# Minibinder variants against a bacterial pyridoxamine 5'-phosphate oxidase N-terminal domain-containing protein

The target was a bacterial pyridoxamine 5'-phosphate oxidase N-terminal domain-containing protein.

Target sequence: MDLVKIKKFMVLATSKDNRVTARSVSCVVINSKIYFQTDRTFLKYEQIKSNPNVALCVDNFQIEGYAKIKGHPFAEENRNFIEVFKKVHNGSFNAYSHMENEVVIEIEPKFVTAWKYKNGRAFREFLDFRNGRAYRKYYDNSK

Starting binder: DEDPPEEDVEEIVSQVVRYFFNTMGSNVSGGGSSAADLRAFRRMRAHSLRVIRRQERKKKAAQ

Co-folded model of the target and the binder:
Amino acid sequence: MDLVKIKKFMVLATSKDNRVTARSVSCVVINSKIYFQTDRTFLKYEQIKSNPNVALCVDNFQIEGYAKIKGHPFAEENRNFIEVFKKVHNGSFNAYSHMENEVVIEIEPKFVTAWKYKNGRAFREFLDFRNGRAYRKYYDNSK
Amino acid sequence: DEDPPEEDVEEIVSQVVRYFFNTMGSNVSGGGSSAADLRAFRRMRAHSLRVIRRQERKKKAAQ
């Protein structure tokens, strides 16, 4: 029940030289940051290396973030990552985490939008980590 | 559209972090207890609020 309801994938958008691409990534969340692993020969890695500004989307939740390359999944700095990743994404762990070209990407959220529905009303909530703001925007007929 | 009052900032941070945690919760807990889940939520909320308030101060100081 609980594992089936839990979202383990986000769509990650990356860009370089006005070329934007997106794909699903197997991710985990640790200490308010989002992590995934990838092969450093892949397009998303090349795009992140050139432009660390990225976006993530899952359900009605949107994140603009800043990506950092954190070395191999089994490096000591990634111990917490690999312990969580093994549990959440066991198949990907077994298939890929040992591969020489695998690297961990850390994404720090910079701007977050959550589209919500509460008490019969739709609204969005925003965390703007860049400017130090948090706010709401409601939908109603008067607007 | 409009900036919220200062006291609403903490509520909004709590709501967004709770929504994010509920969406991705097992990734954070790894199947832990209810106490571990609550502790992880509290850490994420506190961290998010600290970052927002620090960035607000930095932005004002740079003006």
């Amino acid at each position: 029940m609980d594992l089936v309801k839990i979202k383990k994938f986000m769509v990650l958008a990356t860009s370089k030289d006005n070329r934007v691409t997106a794909r699903s990534v197997s991710c985990v969340v640790i200490n308010s940051k989002i992590y995934f692993q990838t092969d450093r020969t892949f397009l998303k890695y090349e795009q992140i290396k050139s432009n660390p500004n990225v976006a993530l989307c899952v359900d009605n939740f949107q994140i603009e973030g800043y990506a950092k390359i954190k070395g191999h999944p089994f490096a000591e700095e990634n111990r917490n990552f690999i312990e969580v990743f093994k549990k959440v994404h066991n198949g990907s762990f077994n298939a890929y985490s040992h591969m020489e070209n695998e690297v961990v990407i850390e994404i720090e959220p910079k701007f977050v939008t959550a589209w919500k529905y509460k008490n019969g009303r739709a609204f969005r909530e925003f965390l703007d980590f860049r400017n130090g703001r948090a706010y709401r925007k409601y939908y109603d007929n008067s607007k | 559209d409009e900036d919220p009052p200062e006291e609403d900032v903490e509520e909004i941070v709590s709501q967004v972090v709770r929504y994010f945690f509920n969406t991705m919760g097992s990734n954070v807990s790894g199947g832990g207890s209810s106490a571990a889940d609550l502790r992880a939520f509290r850490r994420m909320r506190a961290h998010s609020l600290r970052v927002i308030r620090r960035q607000e101060r930095k932005k004002k100081a740079a003006q």

All structures and binding outcomes described here were computed predictions, not laboratory measurements.

## 1. I12N and E56L

In the starting binder, the first parent, I12 on helix 1 lay against target E125, A134, Y135 and R136, while E56 on helix 2 touched target G132. The variant carrying I12N and E56L was a poorer predicted binder and could not be placed reliably on the target. Polar asparagine may have been ill suited to a site occupied by hydrophobic isoleucine, although E56L could also have contributed.

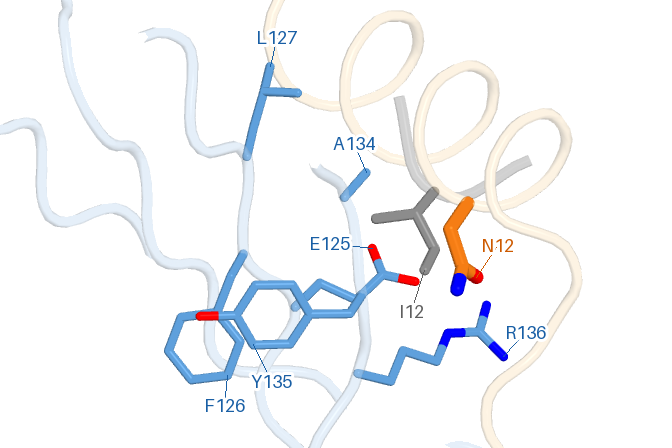
I12N beside target E125, L127, A134, Y135 and R136, with the old side chain gray, the new one orange and target residues blue. Here and below, any dashes link polar atoms that lie close in one sampled model; the text goes by what most predictions agree on, which may be fewer bonds.

## 2. N27H and S48P

N27H changed a binder loop residue touching target V88, and S48P a helix 2 residue resting against target F129. Together they gave a poorer predicted binder whose position on the target was uncertain. Proline lacks the backbone amide hydrogen that helps hold a helix together, so a disturbed helix 2 was one plausible cause.

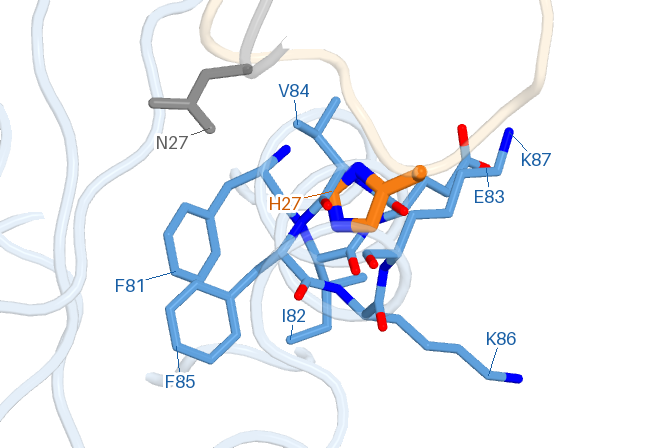
N27H near target residues F81 to K87, with the variant laid onto the parent's pose.

## 3. E56S and K59R

E56S and K59R both lay late in binder helix 2, where E56 touched target G132 and K59 hydrogen-bonded to target N131. This variant was a far better predicted binder and became the parent.

S56 stayed against G132. R59 hydrogen-bonded to the backbone of target N131 and G132 and lay alongside target R133, despite their like charges. Arginine's broad guanidinium group may have suited the loop's backbone oxygens, with the smaller serine leaving it room, but neither mutation was tested alone.

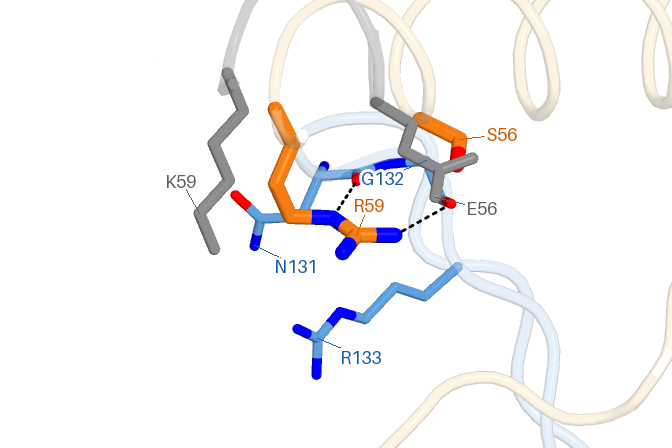
K59R and E56S with target N131, G132 and R133.

## 4. E11D and M24I

On binder helix 1, E11 formed a salt bridge with target R136, and M24 nestled against target K7, M10 and V58. Introducing E11D and M24I produced a much poorer predicted binder.

The binder shifted, D11 made no lasting contact, and I24 met target K7 and F61. Aspartate was perhaps too short to keep the salt bridge, and branched isoleucine may have lacked methionine's reach toward M10.

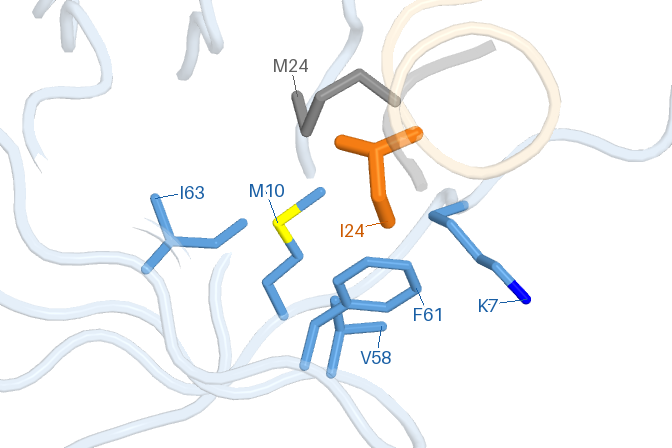
M24I among target K7, M10, V58, F61 and I63, with the parent laid onto the new pose.

## 5. V28M and M44E

V28M lengthened a binder loop residue touching target V29, while M44E put a charge on helix 2 where methionine met target S32. The result was a far poorer predicted binder.

M28 had no consistent partner, whereas E44 hydrogen-bonded to target N31 and S32. The binder also moved, separating its V16 from target E125. The new hydrogen bonds apparently did not make up for the packing lost.

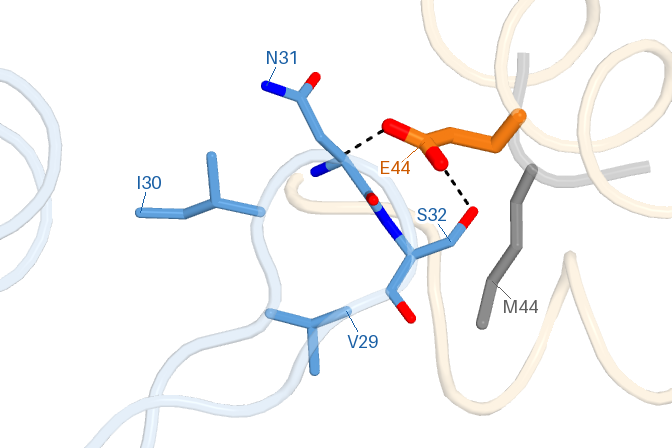
M44E beside target V29, I30, N31 and S32.

## 6. Q15V and N27I

Binder Q15, on helix 1, shared a backbone hydrogen bond with target K116. In the loop, N27 hydrogen-bonded to the backbone of target C27 and touched target V28 and V88. With Q15V and N27I, predicted binding was essentially unchanged, and the parent was kept.

V15 only grazed target K116, E125 and R136. I27 spread across target K8, C27, V28, V29 and V88, with a main-chain hydrogen bond to V29. Gains in the loop may have offset losses on the helix.

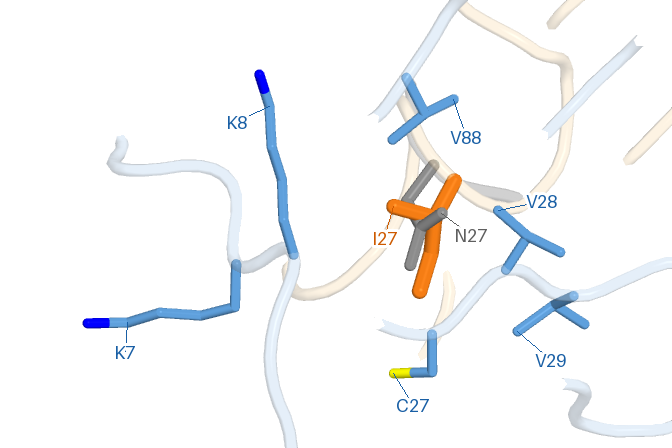
N27I with target K7, K8, C27, V28, V29 and V88.

## 7. I12A and I52E

I12A and I52E replaced an isoleucine on each binder helix: I12 covered target A134, Y135 and R136, and I52 covered target F129, G132 and R133. A much poorer predicted binder resulted, with no dependable placement. Alanine probably left a gap, and glutamate may have brought an unpaired charge against the F129 ring; either could have undermined the interface.

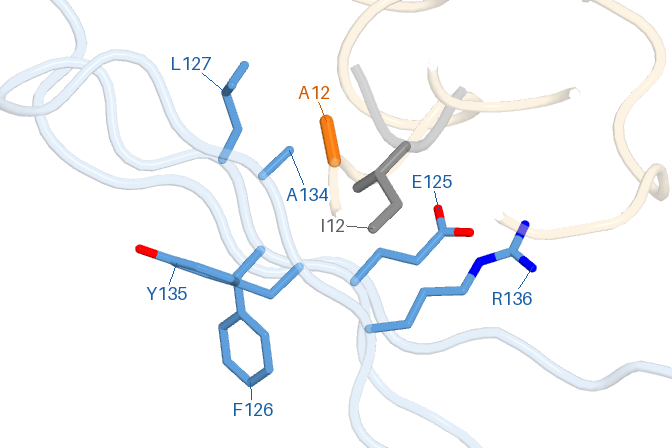
I12A facing target E125, L127, A134, Y135 and R136.

## 8. V16G and I52L

Binder V16 sat midway along helix 1 against target E125 and L127, while I52 on helix 2 met target F129, G132 and R133. Combining V16G with I52L made a far poorer predicted binder, and its contacts could not be assigned with confidence. Glycine removes the side chain and destabilizes helices, which offered a likely explanation, though leucine's different branching might also have fitted badly.

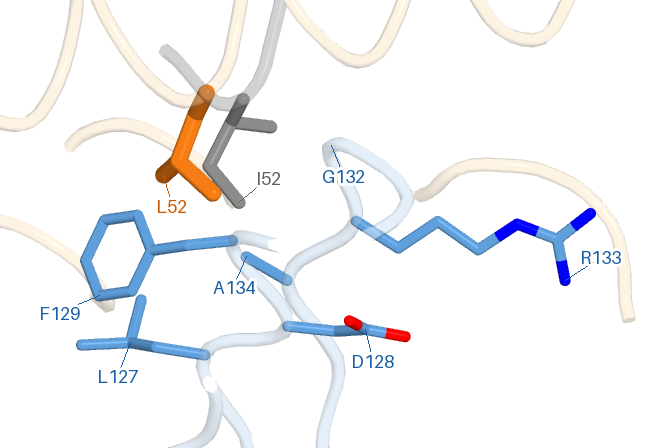
I52L beside target L127, F129, G132, R133 and A134.

## 9. R43N and S48M

R43N and S48M altered binder helix 2, where R43 brushed target N31 and S32 and S48 abutted target F129. This pair yielded a much poorer predicted binder.

N43 fell out of regular contact, and M48 touched both S32 and F129. The binder repositioned, losing the hydrogen bond between its Q15 and target K116. Methionine may have been too bulky for the space serine occupied.

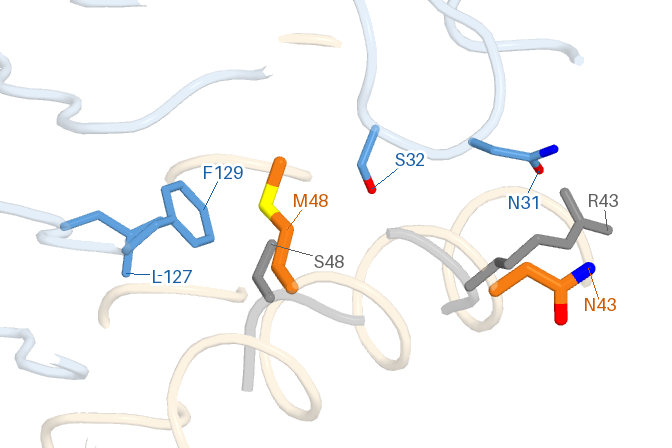
S48M and R43N with target N31, S32, L127 and F129.

## 10. G25V and R43Q

Binder loop residue G25 lightly touched target I6, and R43 on helix 2 skimmed target N31 and S32. The G25V and R43Q variant was a poorer predicted binder than the parent.

V25 made only glancing contact with target K5 and I6, as did Q43 with target D2, and binder M24 lost target K7. Valine may have restricted the turn out of helix 1, or the missing arginine may have mattered; the contacts did not settle it.

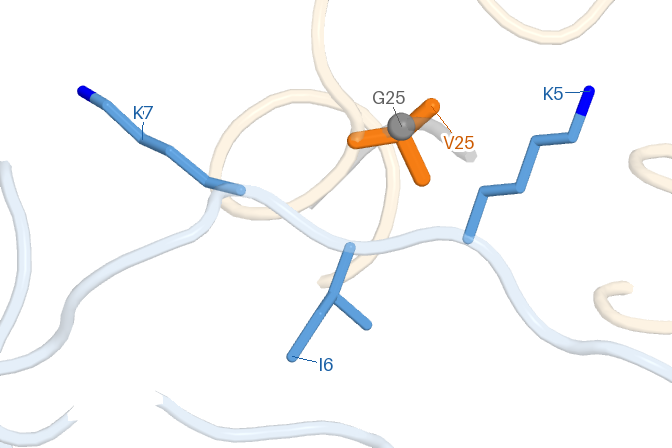
G25V next to target K5, I6 and K7.

## 11. Q15S and M24Q

On binder helix 1, Q15S shortened the residue sharing a backbone hydrogen bond with target K116, and M24Q replaced the methionine lying against target K7, M10 and V58. The variant emerged as a poorer predicted binder.

S15 kept the backbone bond and added hydrogen bonds to target K116 and E125. In a shifted pose, Q24 left methionine's partners and hydrogen-bonded to target D59. As with M24I, contact with M10 disappeared, a loss that may have outweighed the new polar contacts.

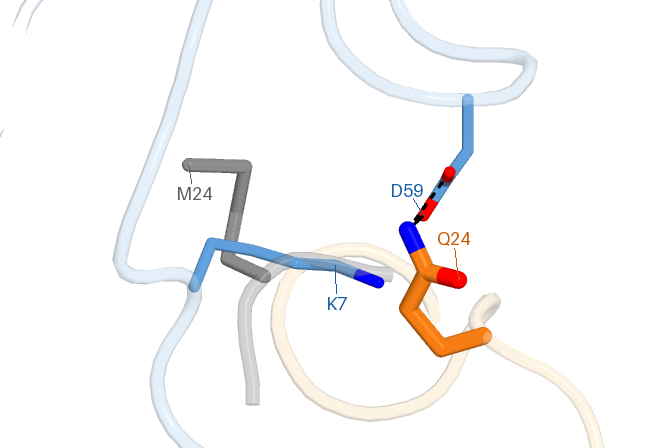
M24Q with target K7 and D59, the parent laid onto the new pose.

## 12. E11K and I12S

E11K reversed the binder charge paired with target R136, and I12S replaced its helix 1 neighbor, which rested on target A134, Y135 and R136. The outcome was a far poorer predicted binder with no well-defined position. Lysine would be expected to repel R136, and serine, like asparagine and alanine before it, probably could not supply isoleucine's hydrophobic bulk.

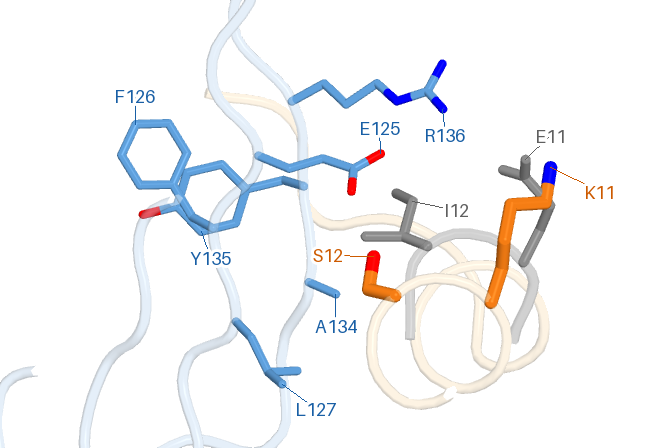
I12S and E11K opposite target E125, L127, A134, Y135 and R136.

## 13. N27W and M44T

Binder loop residue N27 hydrogen-bonded to the backbone of target C27 and touched target V28 and V88; M44 on helix 2 leaned on target S32. N27W with M44T gave a poorer predicted binder.

T44 still reached S32, but W27 found no stable partner, and binder Q15 lost its bond to target K116. Tryptophan was possibly too large for a site that had accommodated isoleucine.

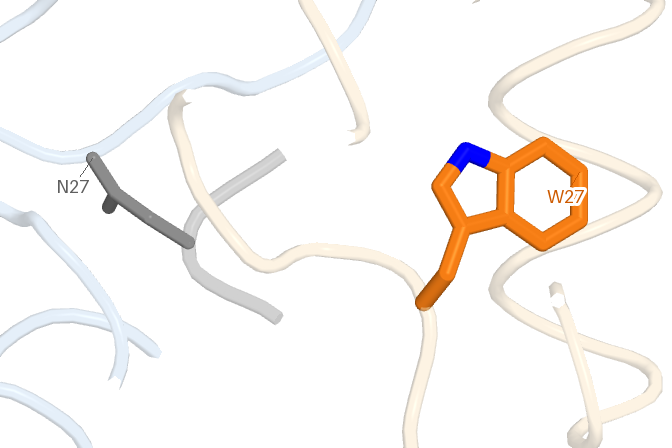
N27W with the parent laid onto the new pose and no target residue near enough to draw.

## 14. D8E and Q15S

D8E lengthened a binder helix 1 residue with no regular target contact, and Q15S again changed the residue sharing a backbone hydrogen bond with target K116. The combination was a better predicted binder and took over as parent.

E8 just reached target R136. S15 once more kept the backbone bond while hydrogen-bonding to target K116 and E125. A hydroxyl can both accept and donate hydrogen bonds, which plausibly suited this lysine and glutamate pair. The result also pointed to M24Q as the liability in variant 11, although a benefit from D8E could not be excluded.

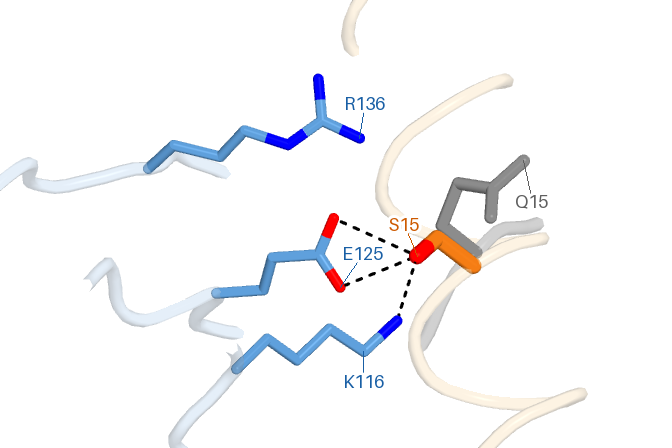
Q15S with target K116, E125 and R136.

## 15. D3M and V16I

Near the binder's N-terminus, D3 formed a salt bridge with target R133, while V16 on helix 1 contacted target F61, E125 and L127. Making D3M and V16I left a poorer predicted binder.

M3 lay against R133, and binder D1 took over the salt bridge. I16 kept E125 and L127 but exchanged F61 for target F126. The larger side chain may have fitted less well, but these modest rearrangements did not clearly explain the result.

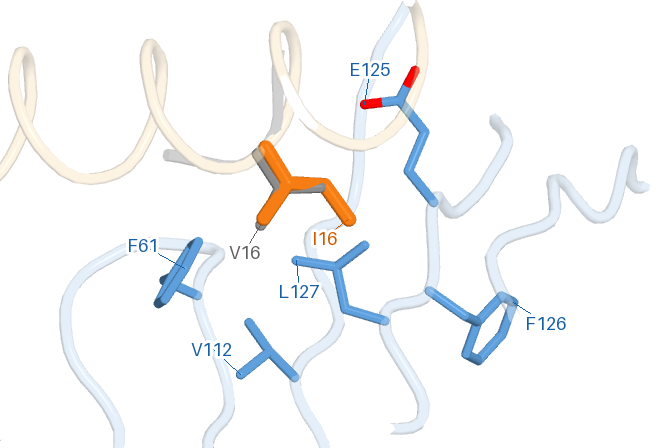
V16I among target F61, V112, E125, F126 and L127.

## 16. F21L and S26F

Neither F21 on binder helix 1 nor S26 in the following loop touched the target consistently. With F21L and S26F, the variant was a better predicted binder, and both mutations were carried forward.

L21 brushed target V29, F26 settled against target L3, and binder M24 gained contact with V29, although binder V16 lost target F61. The new aromatic ring may have extended the hydrophobic interface, while leucine may have let nearby side chains repack.

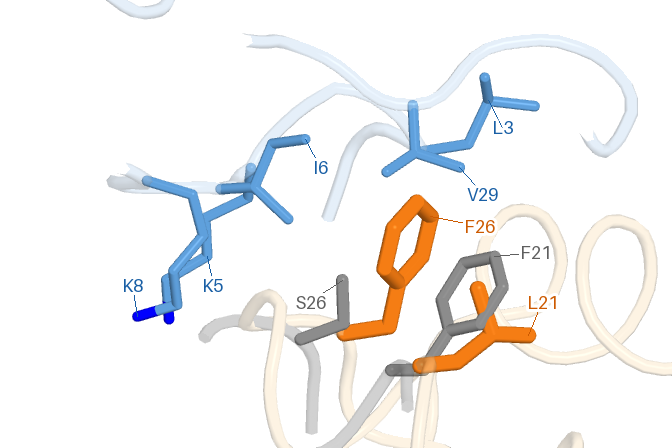
S26F and F21L with target L3, K5, I6, K8 and V29.

## 17. T23I and I52H

T23I changed a binder helix 1 residue that shared a backbone hydrogen bond with target K8 and touched target V58, D59 and F61. I52H changed the helix 2 residue against target F129, G132 and R133. They made the design a much poorer predicted binder.

I23 retained only faint contact with K8. H52 hydrogen-bonded to the G132 backbone and stayed beside R133 but lost F129. Both sites gave up hydrophobic partners, which probably cost more than the new bond returned.

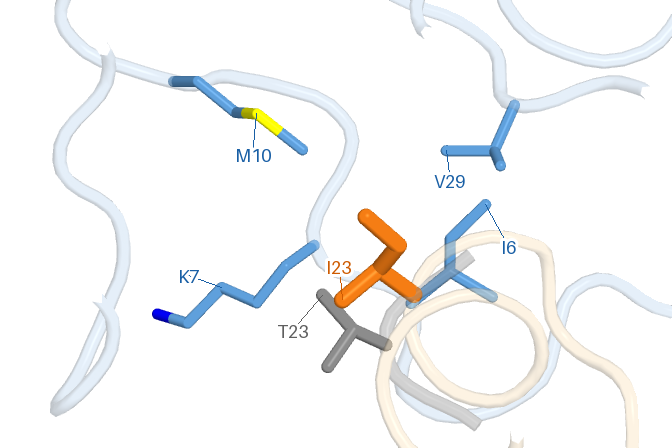
T23I near target I6, K7, M10 and V29, with the parent laid onto the new pose.

## 18. S34I and H47N

Binder loop residue S34 had no persistent target contact, and H47 on helix 2 rested against target S32. S34I plus H47N proved a far poorer predicted binder.

The new isoleucine also lacked a partner, N47 merely skimmed target N31 and S32, and binder Y19 lost its hydrogen bond to target N60 and its contact with target A114. Losing the histidine ring or altering the loop may have changed how both helices sat, though the contacts only partly explained so large a drop.

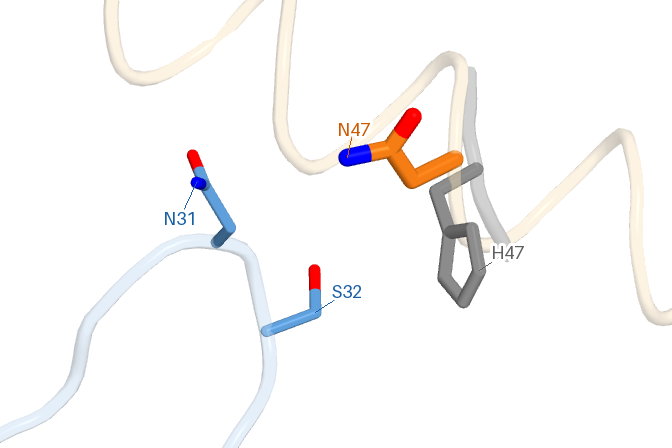
H47N beside target N31 and S32.

## The final design

Variant 16 was the best overall and a far better predicted binder than the start. It carried D8E, Q15S, F21L, S26F, E56S and K59R, and its interface was modelled with confidence.

Final binder: DEDPPEEEVEEIVSSVVRYFLNTMGFNVSGGGSSAADLRAFRRMRAHSLRVIRRQSRKRKAAQ

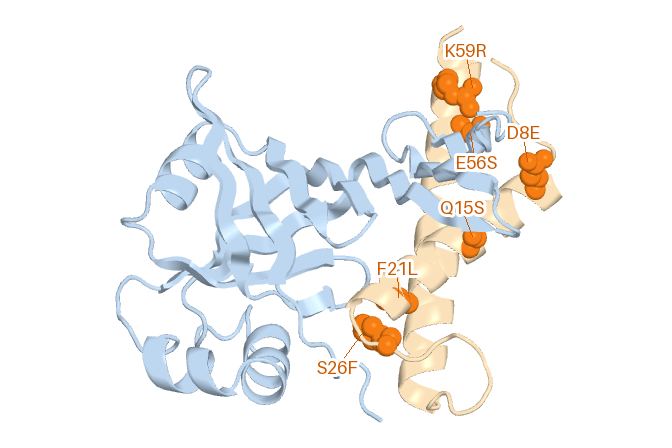
The final complex, with the target pale blue, the binder pale orange and side chains that differ from the start as orange spheres.

## What this target wants from a binder

The predictions favored a largely hydrophobic helix 1 face against the target's strands: binder I12 on target A134 to R136, V13 and V16 on target L127, aromatic Y19 and F20 around target F61, and flexible M24 reaching target M10 and V58. Polar partners complemented this face, with binder E11 paired to target R136, the S15 hydroxyl bridging target K116 and E125, and T23 beside target K8 and D59.

On helix 2, they favored H47 against target S32, small S48 and hydrophobic I52 against target F129, and small S56 together with R59 at the backbone of target N131 and G132. In the binder loop, aromatic F26 near target L3 was favored in combination with L21.

Because mutations came in pairs, individual preferences remained inferences. The predictions disfavored variants that shrank binder I12, made I52 or M24 polar, shortened E11 or reversed its charge, placed glycine or proline within a helix, or added bulk at position 48. New hydrogen bonds did not rescue predicted binding when hydrophobic packing was lost along the way.